Changing a nanobody's contacts with a NifU family protein

The target is a NifU family protein from Archaea.

Target sequence: MAEVDREKILASVGPVQAVLDAHDGEVNIVSTEDGIISISLEGGCTGCSATPMTAMQIYYSLMKLEDVQDVVFLNGELPEYMRAFIDDKLNLEDED

Starting nanobody, numbered sequentially along the chain: QVQLVETGGGSVQAGDSLTLSCAASERIFDINSVGWYRQVPGKEREPVAALNLRKGRRNYADSVEGRFTISRDNAKNTMYLRMSSLKPEDTAVYYCAAIIRISVSYLERYWGQGTQVTVSS

The two are predicted to dock like this:
């Protein structure tokens, strides 16, 4: 479980960054240890109604990457029902 | 309290095979992934192999690709590392690990106590 390149992660979330820029928001990559990408959405209106959609888009994009084992949002930005929806779209197995 | 216990370590000659086992003391739920790490004295612990249970995907360090295979026995709550074509540079203490989801925002890693593998030329 090697670390994932931060530049690769940032490139994969590029479309989301335009939305965050409009709200003075930022995708903060807190950790990539063991291929688990820990993310905090920070700045401006990141705690508003757009935040779950942003987290969902990031989750979808990053979970498609071969080197990424999982993605977690440290402030609860991605609700469980959205995670489950994306997991189904990606054909991921349920955790034991 | 979940405990991971490695077995199967020992001394072998270069070119030999060895299989490590990692058993949990009780059923582990919400497992995201399992893996093997190794550590040589004076160096940091390095990843060797990982199995992501959600993606069904295996990943290996470049140095062991093609020689090592990680696997899991779902029925026995046990995972394995089959090591073939062993080299002296594979000498290390091998640790198993499990990454368990505690919540949607938090994963935690659990470690075994380690088993020594020594490969003589």
């Amino acid at each position: 479980m090697a670390e994932v390149d931060r530049e690769k992660i940032l490139a994969s979330v590029g479309p989301v960054q335009a939305v965050l820029d409009a709200h003075d928001g930022e995708v903060n990559i807190v950790s990539t240890e063991d291929g688990i990408i820990s993310i905090s959405l920070e700045g401006g209106c990141t705690g508003c109604s757009a935040t779950p959609m942003t987290a969902m888009q990031i989750y979808y994009s990053l979970m498609k990457l071969e080197d990424v084992q999982d993605v977690v949002f440290l402030n609860g930005e991605l609700p469980e029902y959205m995670r489950a929806f994306i997991d189904d779209k990606l054909n991921l197995e349920d955790e034991d | 309290q979940v405990q991971l216990v490695e077995t199967g370590g020992g001394s072998v000659q270069a070119g030999d095979s060895l299989t490590l086992s990692c058993a949990a003391s009780e059923r582990i739920f919400d497992i995201n992934s399992v893996g093997w790490y190794r550590q040589v004295p004076g160096k940091e612990r390095e990843p060797v192999a990982a199995l992501n249970l959600r993606k069904g995907r295996r990943n290996y360090a470049d140095s062991v690709e093609g020689r090592f295979t990680i696997s899991r026995d779902n029925a026995k709550n046990t995972m394995y590392l089959r090591m073939s074509s062993l080299k002296p540079e594979d000498t290390a203490v091998y640790y198993c690990a499990a990454i368990i989801r505690i919540s949607v925002s938090y994963l935690e890693r659990y470690w075994g106590q380690g088993t020594q593998v020594t490969v003589s030329s």

Structures and outcomes alike are computed here: each change in binding is a prediction, not a measurement.

What happens when three neighboring parts of the binder's surface are trimmed at once, with aspartate 30 to glycine in CDR1, and arginine 54 to serine and lysine 55 to glycine in CDR2? Predicted affinity is lower, and the starting design remains the current lead. There, the binder's Arg54 forms salt bridges with the target's Asp70 and Asp87, while Lys55 hydrogen-bonds to the backbone of Met63, Leu65 and Val68. Asp30 only grazes the target. The mutant's pose is uncertain, so its new contacts can't be read. A likely reason is the loss of two positive side chains facing acidic and polar groups, though the three substitutions are not separated.

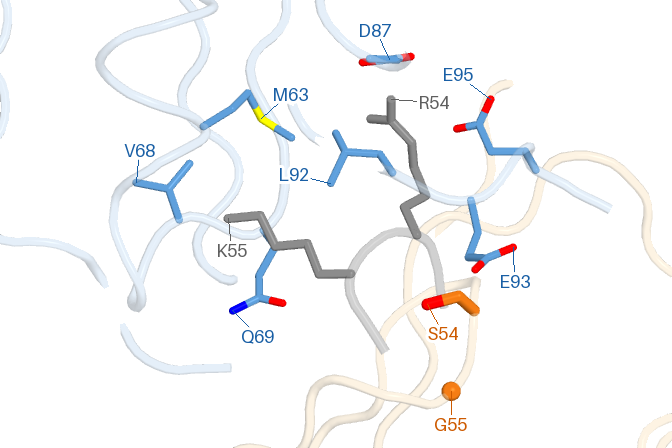
Arginine 54 to serine and lysine 55 to glycine, laid onto the earlier design's pose, with old side chains in gray, new ones in orange and target residues, including Asp87, Met63 and Glu95, in blue. Dashes in these pictures mark polar contacts in a single prediction; a bond that most other predictions lack is treated as absent in the text.

Does the binder's CDR1 need an aromatic ring at its edge, or will phenylalanine 29 to leucine do? This single substitution is predicted to weaken binding, so phenylalanine stays. In the current lead, Phe29 rests against the target's Asp96. Leucine's placement is not predicted reliably. It is still nonpolar, so the missing flat ring is the probable difference.

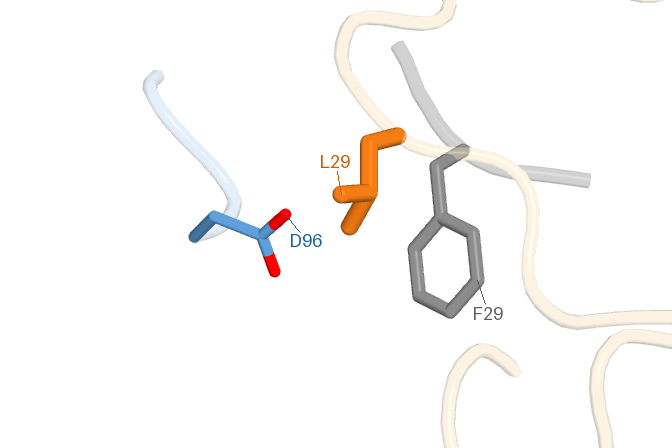
Phenylalanine 29 to leucine, near the target's Asp96.

What if two CDR2 residues become aromatic, leucine 53 to phenylalanine and lysine 55 to tyrosine, while arginine 109 to lysine keeps a positive charge in CDR3? The combination is predicted to impair binding, and none of it is kept. Leu53 has only slight contact with the target's Glu93, but Lys55 holds the backbone of Met63, Leu65 and Val68, and Arg109 pairs with Asp34. No dependable pose shows what replaces these contacts. Tyrosine's lack of lysine's positive charge may contribute, but the trial cannot assign blame.

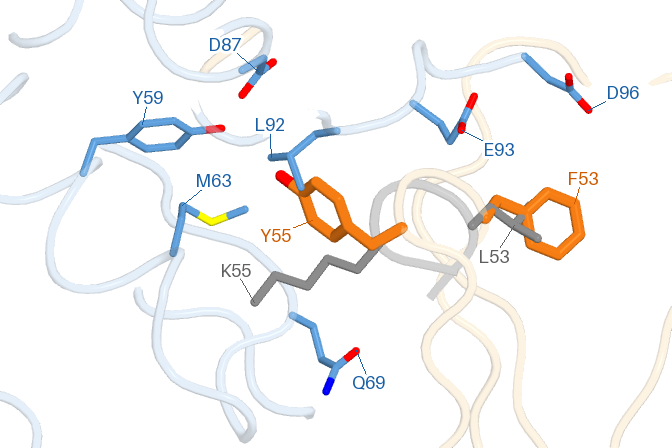
Leucine 53 to phenylalanine and lysine 55 to tyrosine, laid onto the earlier design's pose, near the target's Met63, Gln69 and Glu93.

Can the binder take a smaller residue, a polar one and a charged one together: phenylalanine 29 to alanine and isoleucine 31 to glutamine in CDR1, with serine 105 to lysine in CDR3? Predicted affinity is lower, and the current lead is unchanged. Phe29 lies against the target's Asp96, and Ile31 lightly touches Glu95 and Asp96. Ser105 hydrogen-bonds to the backbone of Phe73 and sits against Leu74. The new arrangement is unclear. Lysine is much bulkier than serine, which may disturb that close contact, but the other two changes could matter as well.

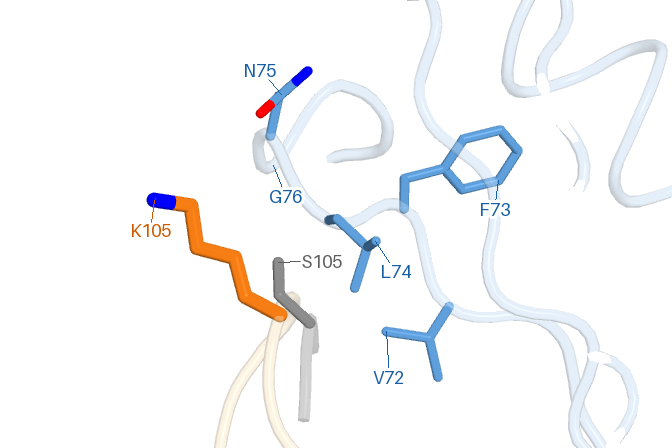
Serine 105 to lysine, near the target's Phe73, Leu74 and Gly76.

How much does that small CDR3 side chain do by itself? Serine 105 to glycine tests it alone. The substitution is predicted to be harmful, and serine is retained. Its side chain bonds to the backbone of the target's Phe73 and also touches Leu74. Although the mutant's exact pose is uncertain, glycine has no side chain with which to make that bond, which probably explains the loss.

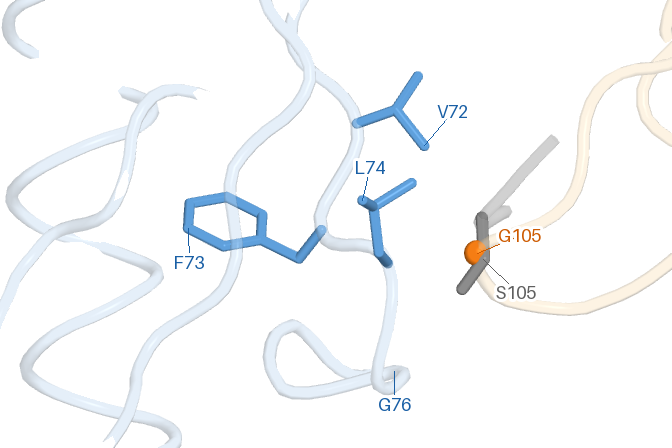
Serine 105 to glycine, near the target's Phe73 and Leu74.

What does a long, positive side chain do in CDR2 if glycine 56 becomes arginine? This substitution alone is predicted to strengthen binding, and the mutant becomes the current lead. Gly56 has no lasting contact with the target. Arg56 forms a salt bridge with Glu93, lies against it, and hydrogen-bonds to the backbone of Asn91. Opposite charges are the likely source of the gain. Elsewhere, the binder's Asn32 and Asn52 lose some packing but keep their hydrogen bonds.

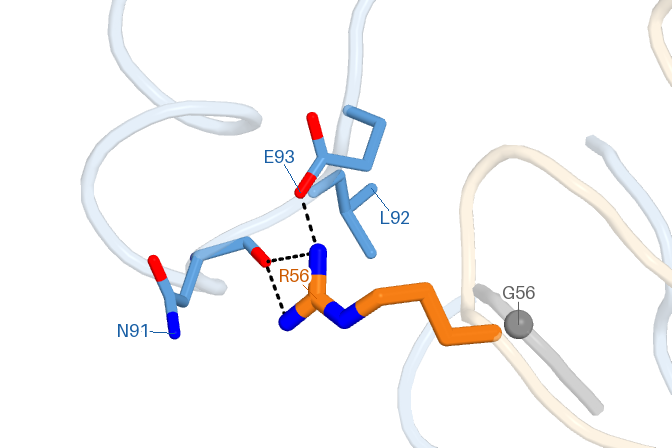
Glycine 56 to arginine, near the target's Asn91, Leu92 and Glu93.

With Arg56 in place, what follows from valine 34 to phenylalanine in CDR1, plus arginine 101 to proline and valine 104 to serine in CDR3? Predicted affinity is much lower, and all three are dropped. Val34 only brushes the target's Met1, and Val104 rests on Glu80. Arg101 does more, pairing with the acidic Asp70 and Glu95 despite lying near the like-charged Arg83. The mutant has no reliable pose. Proline cannot supply arginine's positive charge, a plausible major cause, but the substitutions are not tested apart.

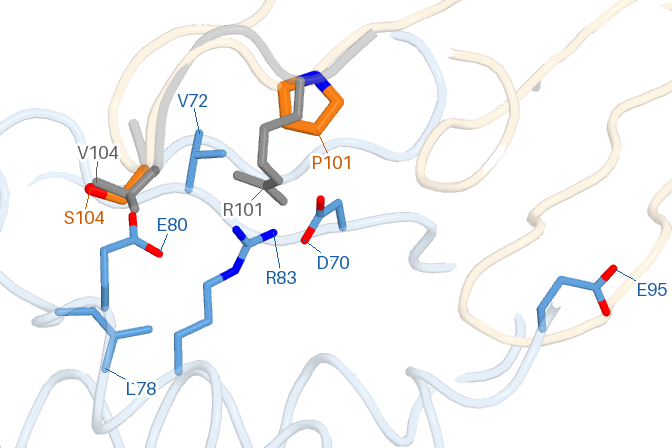
Arginine 101 to proline and valine 104 to serine, near the target's Asp70, Glu80 and Glu95.

Could positive charge be moved around instead, with asparagine 52 to arginine and arginine 56 to lysine in CDR2, and arginine 101 to glycine in CDR3? The mutant is predicted to weaken binding severely, so the current lead stands. Asn52 hydrogen-bonds to both the side chain and backbone of the target's Gln69. Arg56 pairs with Glu93, and Arg101 with Asp70 and Glu95. The replacement contacts are unresolved. Removing Arg101's charge beside two acids is a likely factor, but not an isolated one.

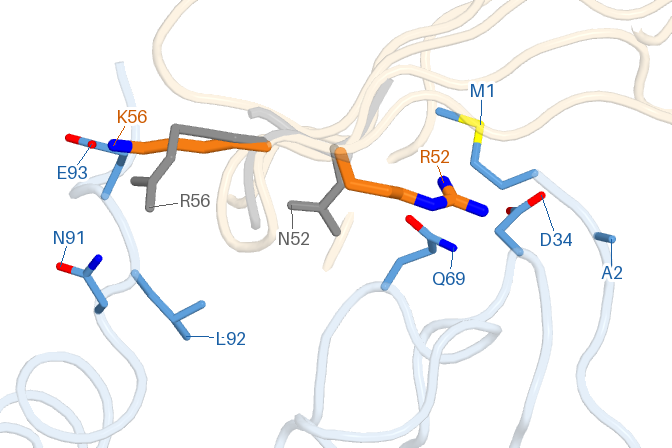
Asparagine 52 to arginine and arginine 56 to lysine, laid onto the earlier design's pose, near the target's Gln69, Asn91 and Glu93.

What if CDR2 returns to its earlier state, arginine 56 to glycine, while asparagine 32 to threonine alters CDR1 and leucine 107 to phenylalanine enlarges CDR3? Together they are predicted to impair binding, and Arg56 is kept. Gly56 again lacks a steady partner, losing the bridge to the target's Glu93. Thr32 touches Asp70 but no longer hydrogen-bonds to it. Phe107 still covers Ile36 and Val72. The lost charge pairing at 56 fits the earlier single substitution, though the other changes may contribute.

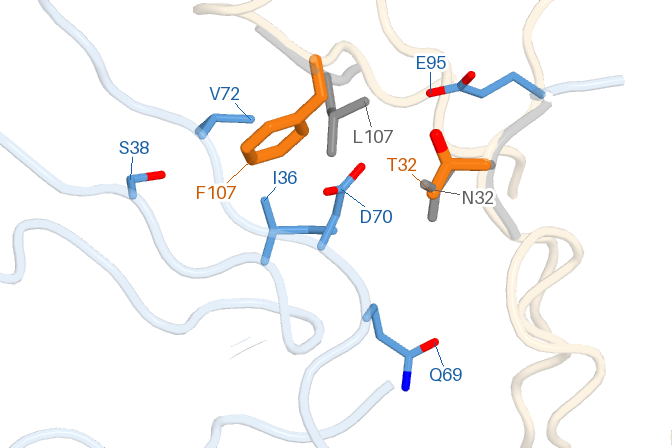
Asparagine 32 to threonine and leucine 107 to phenylalanine, near the target's Ile36, Asp70 and Val72.

How does the binder respond to two new aromatic rings, asparagine 52 to phenylalanine in CDR2 and leucine 107 to phenylalanine in CDR3, along with arginine 109 to lysine? Predicted affinity is higher, and all three substitutions join the current lead. Phe52 gives up hydrogen bonds to the target's Gln69 but packs against both Gln69 and Met1. Phe107 keeps leucine's contacts with Ile36, Asp70 and Val72. Lys109 keeps the bridge to Asp34, though not the one to Glu33. More nonpolar contact at 52 may help, but the gain belongs to the set.

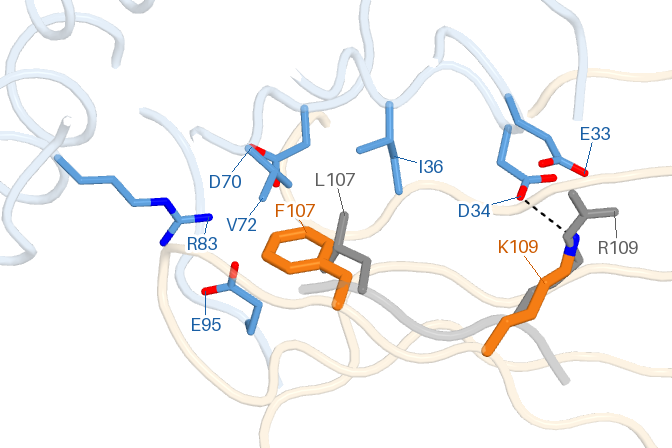
Leucine 107 to phenylalanine and arginine 109 to lysine, near the target's Asp34, Ile36 and Val72.

Does CDR1 need the acidic side chain at position 30, or can aspartate 30 to glycine stand alone? It is predicted to be harmless, making essentially no difference, and the current lead keeps aspartate. Both residues make the same backbone-to-backbone hydrogen bond with the target's Asp96. Because that bond does not use the side chain, its removal plausibly costs little.

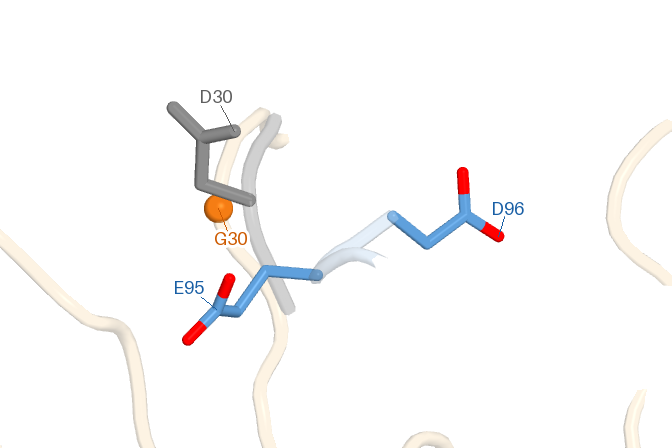
Aspartate 30 to glycine, near the target's Glu95 and Asp96.

Would a hydroxyl group on the CDR2 ring matter, in phenylalanine 52 to tyrosine? Predicted affinity is about the same, and phenylalanine remains. Either ring packs against the target's Met1 and Gln69. The shared aromatic surface probably matters more here than the added hydroxyl, which makes no listed hydrogen bond.

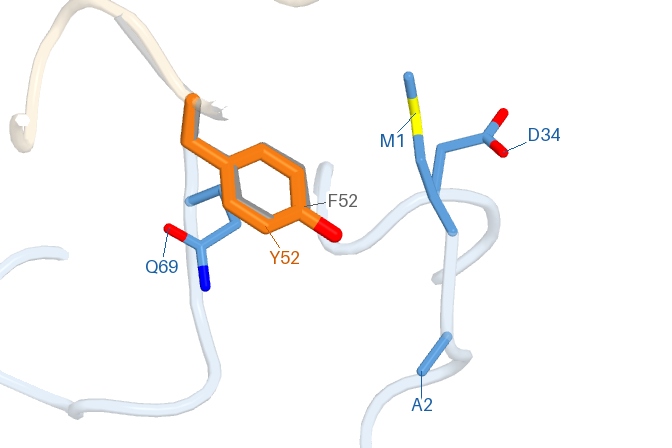
Phenylalanine 52 to tyrosine, near the target's Met1, Asp34 and Gln69.

What comes of reshaping CDR2 with leucine 53 to valine and arginine 57 to threonine, while valine 104 to leucine extends a nonpolar CDR3 side chain? The combination is predicted to improve binding and becomes the current lead. Val53 still makes only light contact with the target's tail. Thr57 exchanges a salt bridge with Glu66 for a hydrogen bond to Gln69, and Leu104 covers the same Glu80 and Arg83 as valine. Elsewhere, Asn32 gains contact with Glu95, and Arg101 regains its bridge to Asp70. These contacts do not show which substitution brings the gain.

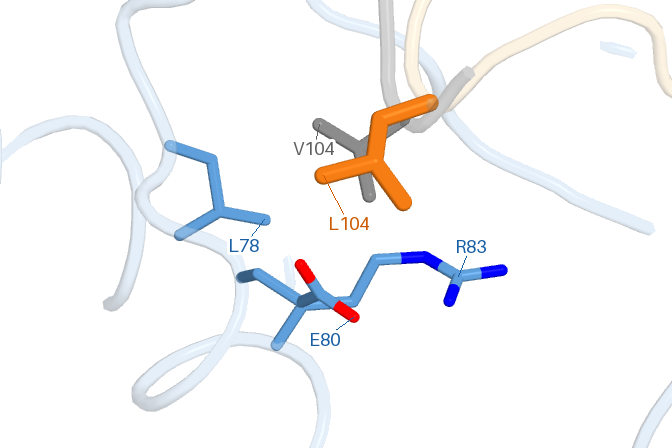
Valine 104 to leucine, near the target's Leu78, Glu80 and Arg83.

Can the binder accept a larger ring in CDR1, phenylalanine 29 to tryptophan, with isoleucine 99 to threonine and arginine 101 to histidine in CDR3? The mutant is predicted to be severely harmful, and nothing is carried forward. Trp29 only skims the target's Asp96, as phenylalanine does in this lead. Thr99 loses Ile99's packing on Asp34. His101 still bonds to Glu95 but forms no salt bridge with it or Asp70. Histidine's weaker tendency to carry positive charge is a likely contributor, not a proven sole cause.

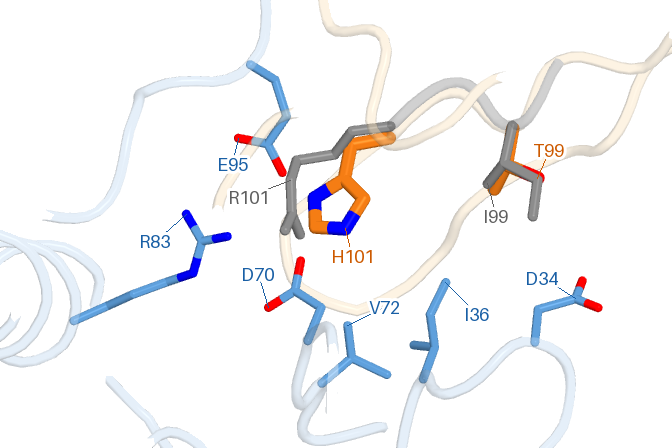
Isoleucine 99 to threonine and arginine 101 to histidine, near the target's Asp34, Asp70 and Glu95.

What if the nonpolar side chains are only slightly reshaped: isoleucine 31 to valine in CDR1, with phenylalanine 52 to tyrosine and valine 53 to leucine in CDR2? Predicted affinity is lower, and the current lead stays. Tyr52 keeps phenylalanine's contacts with the target's Met1 and Gln69, and it is harmless alone in the previous lead. Val31 gains a backbone hydrogen bond with Asp96, while Leu53 still touches the tail lightly. Elsewhere, Asn32 loses its contacts with Glu95, and Thr57 its bond to Gln69. Those losses may explain the drop, but not which substitution causes them.

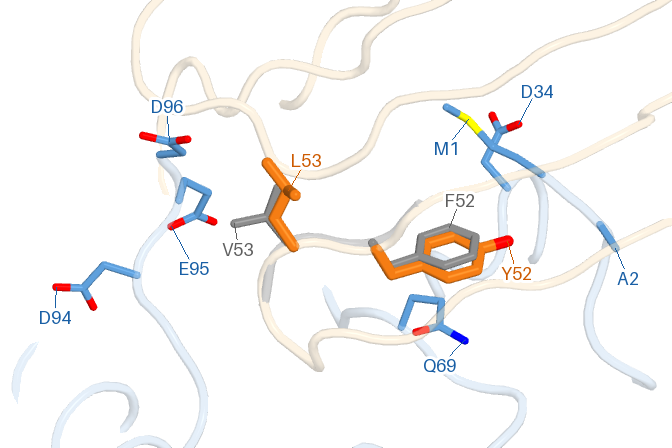
Phenylalanine 52 to tyrosine and valine 53 to leucine, near the target's Met1, Gln69 and Glu95.

Will branched or flexible nonpolar side chains serve instead, with phenylalanine 52 to isoleucine and lysine 55 to isoleucine in CDR2, and serine 105 to methionine in CDR3? They are predicted to weaken binding greatly, and the current lead is untouched. Lys55 hydrogen-bonds to the backbone of the target's Met63, Leu65 and Val68, while Ser105 bonds to that of Phe73. The mutant's pose is unclear, but neither isoleucine nor methionine can readily replace those side-chain hydrogen bonds. That is a reasonable explanation for at least part of the loss.

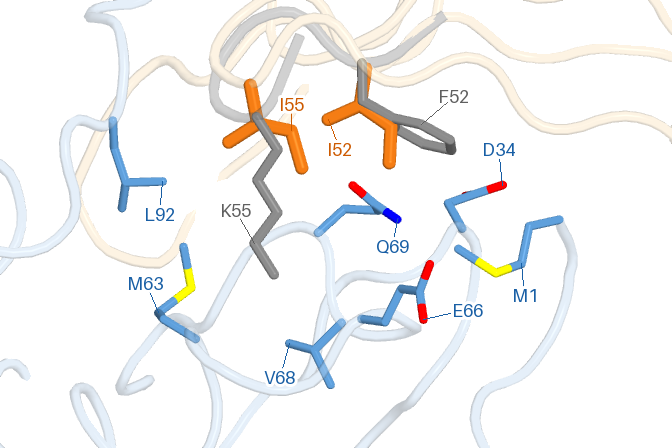
Phenylalanine 52 to isoleucine and lysine 55 to isoleucine, laid onto the earlier design's pose, near the target's Met1, Met63 and Gln69.

Is there room for a ring in CDR1, asparagine 32 to phenylalanine, if phenylalanine 52 to leucine removes one from CDR2 and serine 105 to asparagine lengthens a polar group in CDR3? The mutant is predicted to impair binding and is set aside. Phe32 packs against the target's Ile36, Gln69, Asp70 and Glu95, but loses asparagine's hydrogen bonds to the two acids. Leu52 no longer reaches Met1. Asn105 keeps the bond to Phe73's backbone but not the packing on Leu74. Losing polar partners for the acids may outweigh Phe32's wider contact, though the cause is shared.

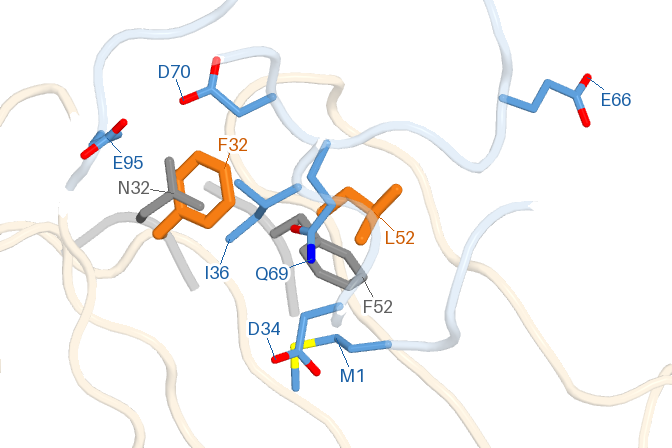
Asparagine 32 to phenylalanine and phenylalanine 52 to leucine, near the target's Ile36, Asp70 and Glu95.

How far can side chains be cut back, with phenylalanine 52 to glycine in CDR2, and isoleucine 99 to valine and lysine 109 to alanine in CDR3? Predicted affinity is much lower, and the current lead holds. Phe52 packs on the target's Met1 and Gln69, Ile99 on Asp34, and Lys109 forms a salt bridge with Asp34. No trustworthy pose shows the altered interface. Glycine's lack of a ring and alanine's lack of charge are both plausible causes, and the trial leaves them entangled.

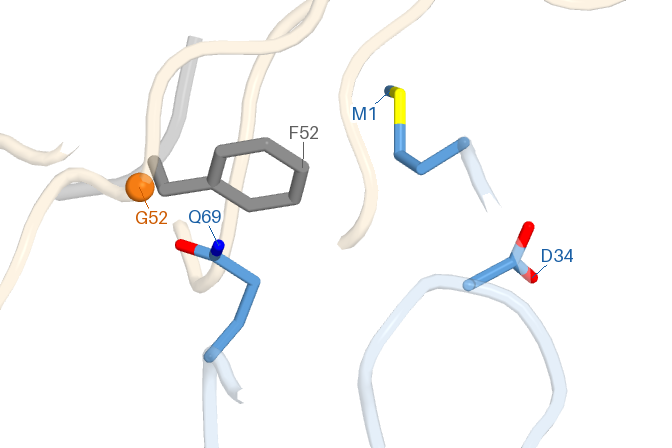
Phenylalanine 52 to glycine, near the target's Met1, Asp34 and Gln69.

Finally, what do three aromatic choices do together: phenylalanine 52 to tryptophan in CDR2, with leucine 104 to phenylalanine and phenylalanine 107 to tyrosine in CDR3? They are predicted to weaken binding, so none is adopted. Trp52 touches the target's Asp34 and Gln69 but not Met1. Phe104 keeps leucine's contacts, and Tyr107 even adds hydrogen bonds to Asp70, Arg83 and Glu95. Meanwhile, Asn32 loses its contacts with Glu95. The contacts are mixed and do not clearly explain the result.

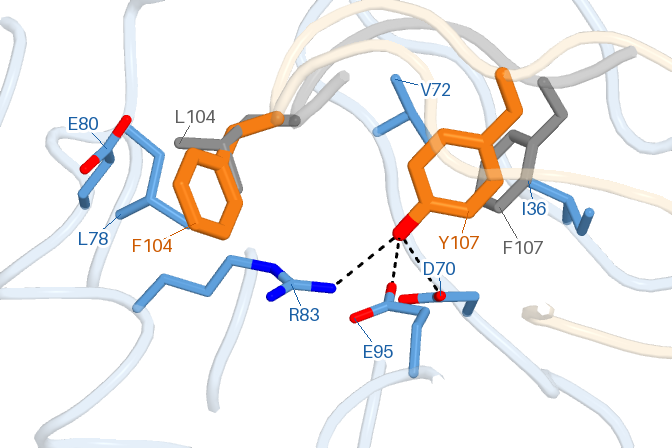
Leucine 104 to phenylalanine and phenylalanine 107 to tyrosine, near the target's Val72, Glu80 and Arg83.

The overall best is therefore the lead carrying Arg56, Phe52, Phe107, Lys109, Val53, Thr57 and Leu104. Its predicted affinity is much higher than the starting design's, while its predicted interface is only moderately confident.

Final nanobody: QVQLVETGGGSVQAGDSLTLSCAASERIFDINSVGWYRQVPGKEREPVAALFVRKRTRNYADSVEGRFTISRDNAKNTMYLRMSSLKPEDTAVYYCAAIIRISLSYFEKYWGQGTQVTVSS

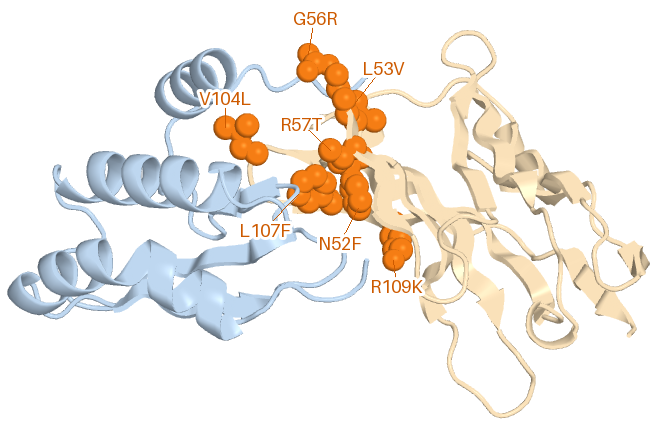
The whole final complex, with the target in pale blue, the binder in pale orange, and the side chains that differ from the start shown as orange spheres.

What does this target want from a binder? The predictions favor positive side chains facing its acidic groups. Arg56 has the clearest support, because adding it alone helps. Arg101 sits between Asp70 and Glu95, and every mutant that replaces it fares much worse, though always alongside other substitutions. Arg54 and Lys109 also make salt bridges; lysine is accepted at 109 within an improved set, while losing the charge there is a risk.

Lys55 is best kept for its hydrogen bonds to the target's backbone: glycine, tyrosine and isoleucine all appear in losing combinations. Ser105 calls for a small side chain that can hydrogen-bond, since glycine alone is harmful and lysine, methionine and asparagine bring no gain in their sets. Asn32 is a sensible polar partner for Asp70 and Glu95, though its replacements are never isolated.

Position 52 favors a phenylalanine or tyrosine ring against Met1 and Gln69. Phenylalanine is also preferred over leucine at 29. Nonpolar residues suit 104 and 107, with leucine and phenylalanine present in the best design, but their separate effects are unknown. At position 30, the side chain appears dispensable. The main things to avoid are stripping charge from the acidic contacts, removing the hydrogen bonds at 55 and 105, and assuming that a bigger ring or an extra contact must improve predicted binding.